# Side-chain requirements of a minibinder for a Magnetococcus anti-sigma-factor antagonist

A polar glutamine, set between a leucine and an isoleucine in a largely hydrophobic helix, distinguishes the site examined here. The target was an anti-sigma-factor antagonist from Magnetococcus, possibly a single domain of the full protein, and the binder was a helical minibinder of 89 residues.

Target sequence: MFELHVEGSSARLQLTGDLTIQQAAELKESCVQAVQSGDSLVLNLSGVTRIDLAGLQILCAMHRALVDEGKSLTLQGEIPKPFKETVHIAGFQGCLSADQTRLWK

Starting binder sequence: SKMEELKKKFKELADRLIKLMEENYDPENEGAKQLIKYFKFWKDLPPEALPRKEGVDYIKREVKKNFGDNPEVQEVLKKLLDVVDEMNQ

Structure prediction before any mutation:
């Protein structure tokens, strides 16, 4: 389940469930809408149960798109352990690190 | 432009790799099937979503795990990842 809430120039994207190749089209659409919806985005991953390389690549693409447009991304809530493990194994630490000022370049 | 040339080359190499994988995978190997799906999805991703060194190393390990040292697969994979490196510069 992917929910985007927009208020003024601020957007909040709540992601729950699996973020795998099976959800990639829907996830990509949600992320595109989130990038277009404001100057700041709050991303909540606390409900994510599983993620694979496709999901990570989409989220990193969203982060980069925001940065390229001078927009911000803030992570809210606790990042699930399965998500952290996949980030580490796949080498995506720079994109989704706790230091959200680190640009995915 | 140079980036558009690299994107076209990336898609061409990804298509070649997918075809080789589809011709050489063990139908009972779920990891190989998932890897084919990843490359089909991956070929249309924007350059900013491309993996960095650790992600590239992960992809190499997954391909070797599921397709072994198949020389045709390894040759095309190397060319593909070389294009990824160039796009990340």
């Amino acid at each position: 389940m992917f929910e985007l809430h927009v208020e003024g120039s601020s957007a909040r994207l709540q992601l729950t469930g699996d973020l795998t190749i099976q959800q990639a089209a829907e996830l990509k659409e949600s992320c595109v809408q989130a990038v277009q919806s404001g100057d700041s985005l709050v991303l909540n991953l606390s409900g994510v149960t599983r993620i694979d390389l496709a999901g990570l690549q989409i989220l990193c693409a969203m982060h980069r798109a925001l940065v390229d447009e001078g927009k911000s991304l803030t992570l809210q809530g606790e990042i699930p352990k399965p998500f952290k493990e996949t980030v580490h194994i796949a080498g995506f630490q720079g994109c989704l690190s706790a230091d959200q000022t680190r640009l995915w370049k | 432009s140079k980036m558009e040339e690299l994107k076209k080359k990336f898609k061409e190499l990804a298509d070649r790799l997918i075809k080789l994988m589809e011709e050489n995978y063990d139908p009972e190997n779920e990891g190989a099937k998932q890897l084919i799906k990843y490359f089909k999805f991956w070929k249309d991703l924007p350059p900013e979503a491309l993996p960095r060194k650790e992600g590239v190393d992960y992809i190499k390990r997954e391909v070797k795990k599921n397709f072994g040292d198949n020389p045709e697969v390894q040759e095309v994979l190397k060319k593909l990842l070389d294009v990824v490196d160039e796009m990340n510069q």

Every structure and binding outcome described here was computed, and none was measured. A script chose the substitutions, and each variant was built on and compared with the best design so far, termed the working design. The starting binder, which first held that role, could not be placed on the target with confidence.

## 1. K37F

The predicted effect of K37F on binding was negative. The substitution replaced a flexible, charged lysine in the binder's second helix with an aromatic ring. Neither version had a dependable bound arrangement, so no contact could account for the decline, and the lysine was kept.

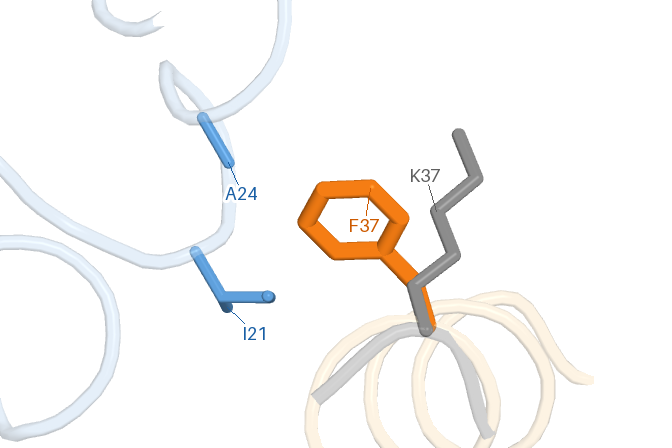
K37F near target Ile21 and Ala24, with the old binder laid onto the new pose, the old side chain gray, the new one orange and target residues blue. The close-ups each come from a single predicted structure, whose polar contacts are dashed; the text follows the consensus of the predictions, so the two can differ.

## 2. K37F, Y38K and E48M

Against the target, the K37F/Y38K/E48M variant was predicted to perform worse than the working design. It moved a positive charge one position along the second helix and removed an acidic group from the following loop. Its placement remained uncertain, and it was discarded.

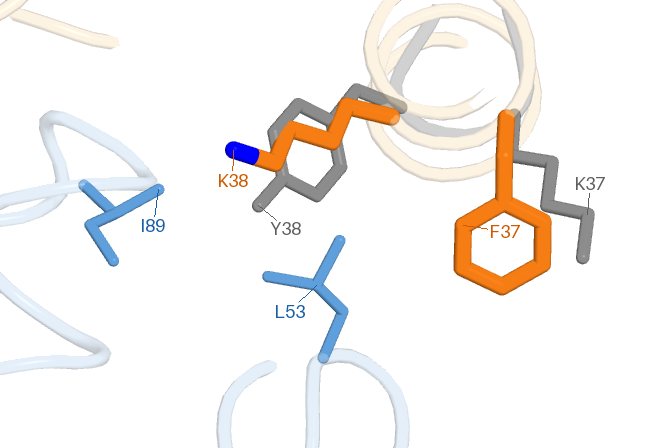
Y38K and K37F with target Leu53 and Ile89, the old binder superposed on the new pose.

## 3. F41L, L45A and G55S

When modeled together, F41L, L45A and G55S appeared to impair binding. Two hydrophobic side chains shrank, in the second helix and the loop, while a glycine in the third helix became a small polar residue. Lost nonpolar surface may have mattered, but there were no reliable contacts to support this. None was retained.

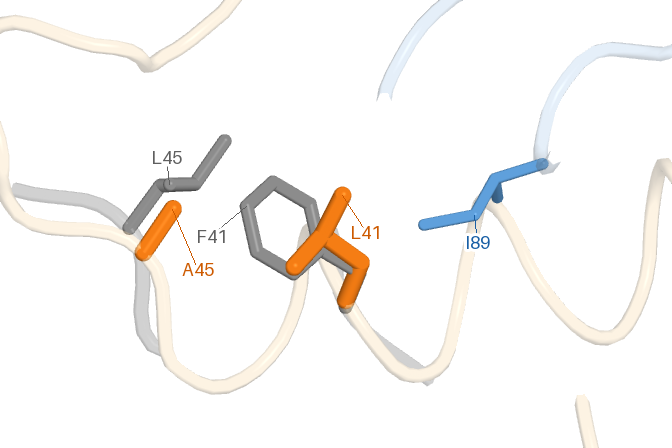
F41L and L45A with target Ile89, the old binder superposed on the new pose.

## 4. V73L

Between the working design and the V73L variant, neither emerged as the better predicted binder. This conservative substitution added a carbon to a side chain in the fourth helix and left the binding mode unresolved. The valine stayed.

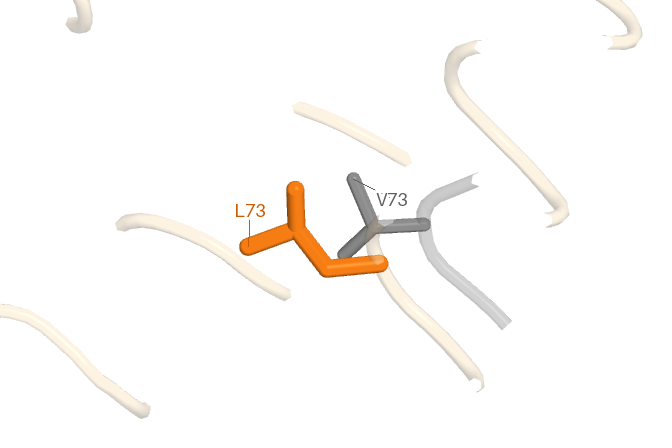
V73L, with no target residue close enough to be drawn.

## 5. E54D and Y58E

The combination of E54D and Y58E had a negative effect on predicted binding. In the third helix, one acidic side chain was shortened and an aromatic ring gave way to a further carboxylate. With no trustworthy complex to inspect, the cause was unclear, and both were dropped.

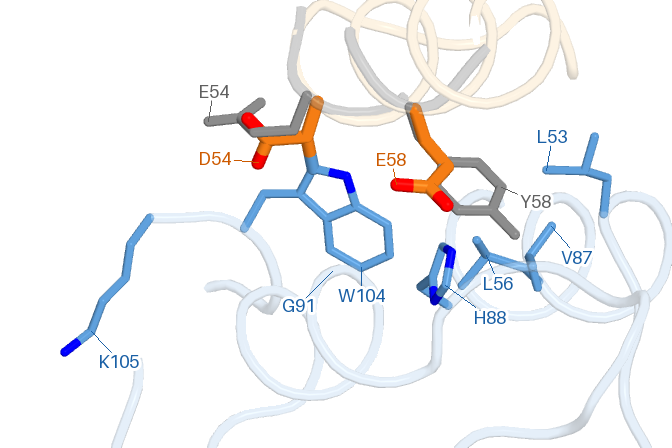
E54D and Y58E with target residues including Leu53, Leu56, His88 and Trp104, the old binder superposed on the new pose.

## 6. Y38F, W42Y and R52D

The Y38F/W42Y/R52D variant was predicted to fare worse against the target than the working design. It trimmed two aromatic side chains in the second helix and reversed a charge in the loop. The structure was too uncertain to separate these effects, and the variant was set aside.

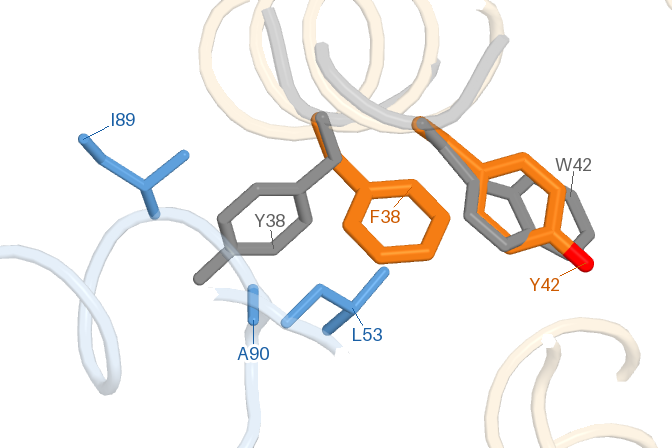
Y38F and W42Y with target Leu53, Ile89 and Ala90, the old binder superposed on the new pose.

## 7. F41Y and Y58A

Modeling of F41Y with Y58A suggested weaker binding. A ring in the second helix gained a hydroxyl, and one in the third helix was cut back to a methyl group. No credible docking emerged to explain the result, so the original residues remained.

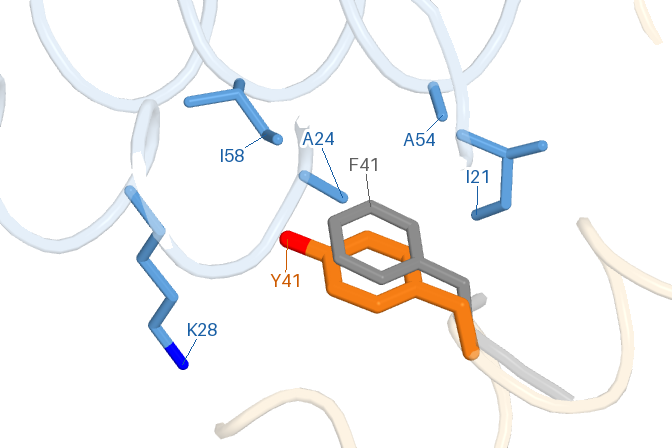
F41Y with target Ile21, Ala24, Lys28, Ala54 and Ile58.

## 8. F41R and L50K

Of the working design and the F41R/L50K variant, the better predicted binder was the working design, which was kept. Both substitutions, in the second helix and the loop, exchanged hydrophobic groups for positive charges. Such charges are costly to bury, although the uncertain placement left it open whether they were buried here.

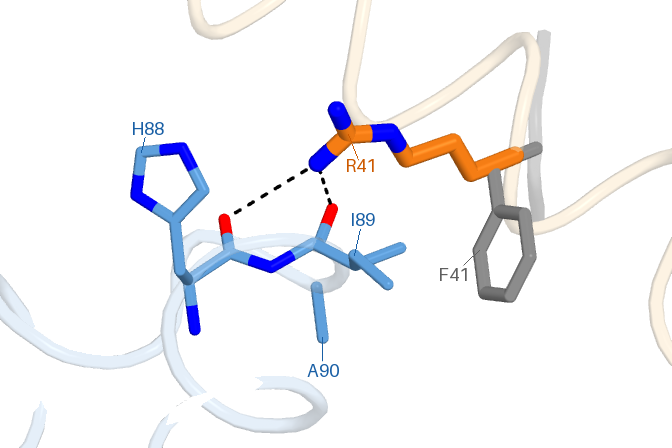
F41R with target His88, Ile89 and Ala90, the old binder superposed on the new pose.

## 9. Y58I

The computed effect of Y58I on binding was unfavorable, and the substitution was rejected. Because it was made alone, it suggested that a branched aliphatic group could not stand in for this third-helix tyrosine. No reliable contacts showed whether the ring or its hydroxyl was missed.

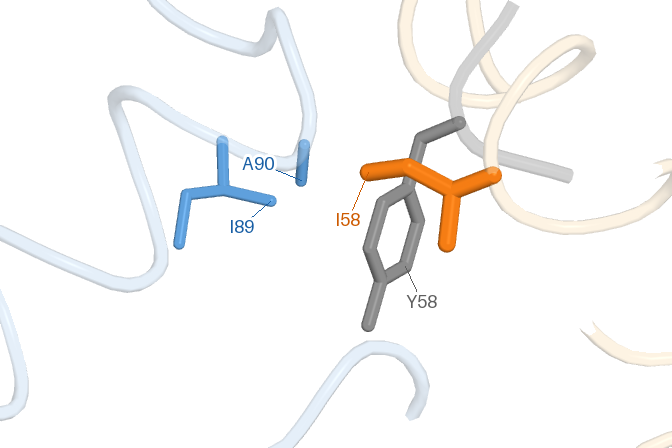
Y58I with target Ile89 and Ala90.

## 10. F41Y and G55R

Against the target, the F41Y/G55R variant fell short of the working design in the predictions. It added a hydroxyl to the second helix and a long cationic side chain to the third. The binder's position was again indeterminate, so neither could be blamed individually, and neither was adopted.

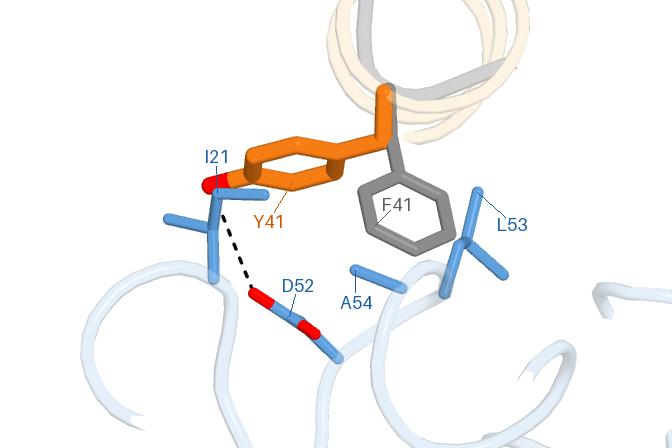
F41Y with target Ile21, Asp52, Leu53 and Ala54, the old binder superposed on the new pose.

## 11. A49W, L50F and R52H

Modeled as a set, A49W, L50F and R52H appeared to enhance binding greatly. All three lay in the loop between the second and third helices, and with them the binder acquired a well-defined position. Its Trp49 packed against target Lys28, Cys31, Val32, Ile58, Ala61 and Met62 and formed a backbone hydrogen bond with target Gln57. Binder Phe50 made a backbone hydrogen bond with target Arg64, while binder His52 rested on target Cys60 and Cys95.

A broad indole can cover a nonpolar patch that alanine cannot span, making the tryptophan a plausible anchor, although its contribution was not isolated. This variant became the working design.

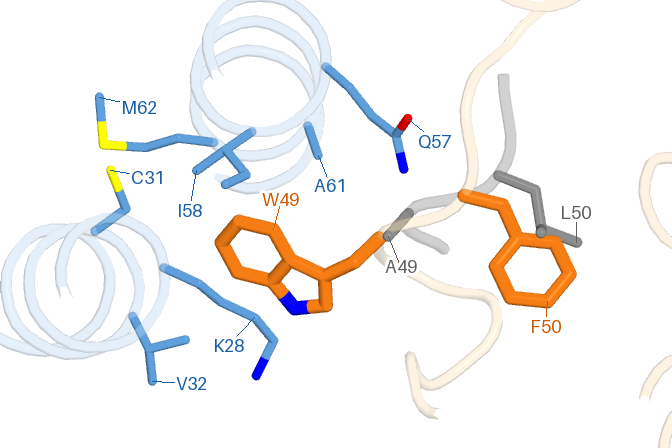
A49W and L50F with target Lys28, Cys31, Val32, Gln57, Ile58, Ala61 and Met62, the old binder superposed on the new pose.

## 12. W49D and H52L

Of the working design and the W49D/H52L variant, the former was by far the better predicted binder. In the loop, binder Asp49 formed a salt bridge with target Lys28 but retained only target Ala61 from the tryptophan's other packing partners. Binder Leu52 lay against target Gln57 and Phe92 instead of the cysteines. The backbone hydrogen bonds from binder Glu48 and Phe50 to target Arg64 disappeared, as did the packing of binder Lys37 on target Ile21.

Binder Glu54 gained a salt bridge with target Arg64 and a contact with target Cys95. The new ion pairs apparently could not repay the lost packing and hydrogen bonds, and both substitutions were discarded.

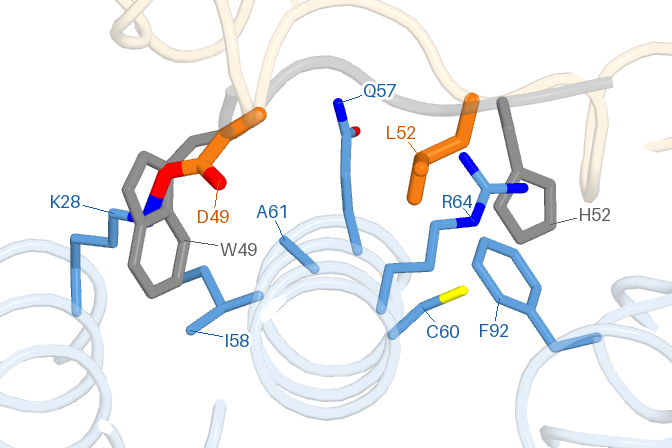
W49D and H52L with target residues including Lys28, Gln57, Ala61, Arg64 and Phe92.

## 13. G55I

The effect of G55I on predicted binding was positive. The glycine, in the binder's third helix, had only grazed target Leu53 and Phe92, whereas the isoleucine packed against target Leu56 and Gln57. Binder Glu54 lost its contact with target Gly91.

The new side chain probably filled space that glycine had left empty, and may also have steadied the helix. Serine and arginine at this position had belonged to poorer variants, though only alongside other substitutions and before the binder had a defined position. G55I was carried forward.

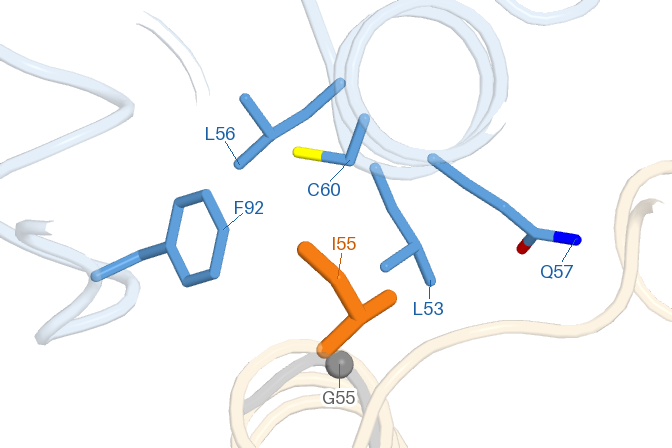
G55I with target Leu53, Leu56, Gln57, Cys60 and Phe92.

## 14. F41V

The F41V variant was predicted to perform far worse against the target than the working design. Phe41, in the binder's second helix, had packed on target Ile21, Ala24 and Ile58; with valine there, the binder could no longer be placed reliably.

Valine was presumably too short to fill this hydrophobic recess. The earlier variants carrying leucine, tyrosine or arginine here were consistent with a preference for a large, wholly nonpolar ring, although each included other substitutions. Phenylalanine was retained.

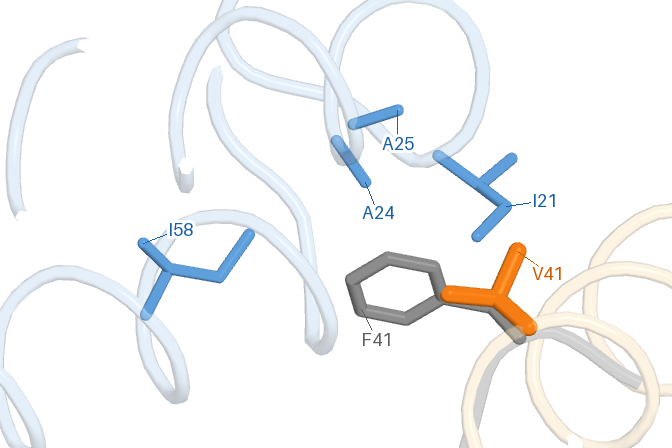
F41V with target Ile21, Ala24, Ala25 and Ile58, the variant superposed on the earlier design's pose.

## 15. Y38V and F50L

In the model, Y38V together with F50L appeared to improve binding. Binder Tyr38, in the second helix, had packed on target Leu53, Ala54 and Gln57 and hydrogen-bonded to the glutamine. The smaller valine touched target Ile21 and Ala54, while binder Trp42 took over both the Leu53 contact and the hydrogen bond. Binder Phe41 additionally reached target Ala25, and binder His52 left target Cys60.

F50L restored the original loop residue, and both side chains there only brushed the target. Removing the tyrosine may therefore have let neighboring rings settle more closely, but the substitutions were not tested separately. Both entered the working design.

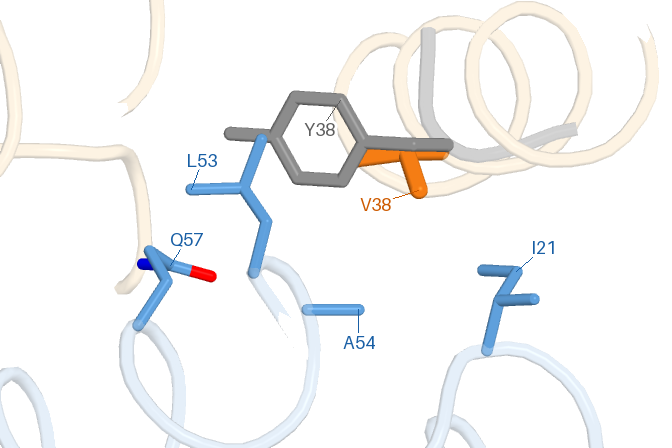
Y38V with target Ile21, Leu53, Ala54 and Gln57.

## 16. R61K

Of the working design and the R61K variant, neither was predicted to be clearly the better binder. Arg61, in the binder's third helix, had hydrogen-bonded to the backbone of target Ile89 and Ala90, while lysine kept only the bond to Ile89. Either cationic donor seemed adequate at this helix end, and the arginine remained.

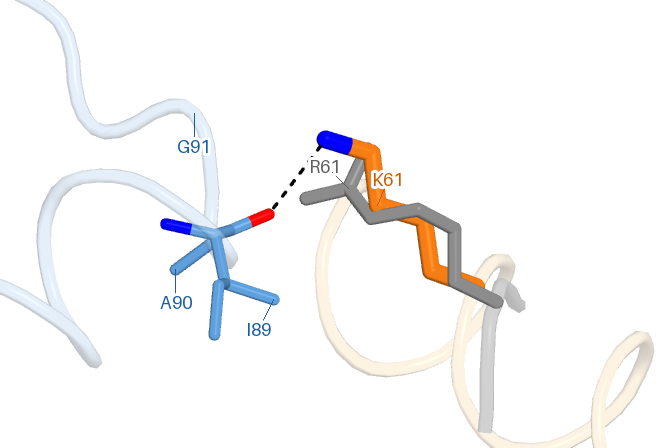
R61K with target Ile89, Ala90 and Gly91.

## The preferences of the target

The best design overall was variant 15, which differed from the start by Y38V, A49W, R52H and G55I. Its predicted binding was far better than that of the starting binder, and its interface was modeled with confidence.

Final binder sequence: SKMEELKKKFKELADRLIKLMEENYDPENEGAKQLIKVFKFWKDLPPEWLPHKEIVDYIKREVKKNFGDNPEVQEVLKKLLDVVDEMNQ

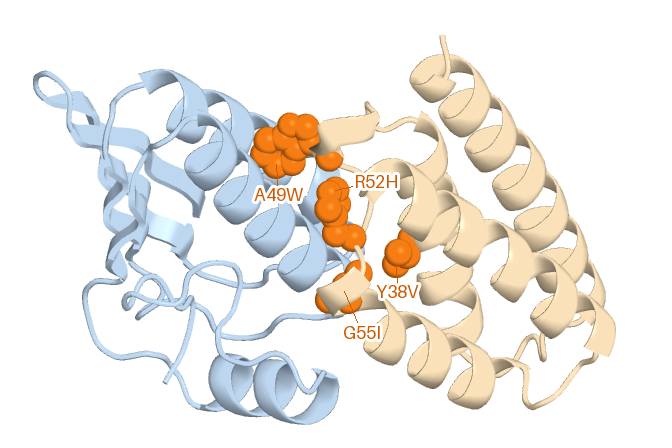
The final complex, with the target pale blue, the binder pale orange and side chains that differ from the start shown as orange spheres.

The predictions favored large hydrophobic groups at two binder positions: phenylalanine at 41, against target Ile21, Ala24, Ala25 and Ile58, and tryptophan at 49, across the patch bounded by target Lys28, Val32 and Met62. They also favored isoleucine at binder position 55, against target Leu53, Leu56 and Gln57. Binder Tyr58 covered an adjoining surface that included target Leu53, Thr86 and Ala90, and binder Ile59 and Glu62 completed the packing around that leucine. A compact valine at binder position 38 suited a model in which binder Trp42 hydrogen-bonded to target Gln57.

Polar contacts bordered this core. Binder Gln34 hydrogen-bonded to target Gln22, and binder His52 and Glu54 engaged target Arg64 through a hydrogen bond and a salt bridge, respectively. Binder position 61 accepted either arginine or lysine.

The predictions argued against shrinking binder Phe41, leaving glycine at position 55 and, on less certain structural grounds, replacing Tyr58. They likewise disfavored the paired loss of binder Trp49 and His52, even when salt bridges formed in exchange. Above all, they favored close-fitting nonpolar side chains on the target's helices, with charged groups kept to the rim.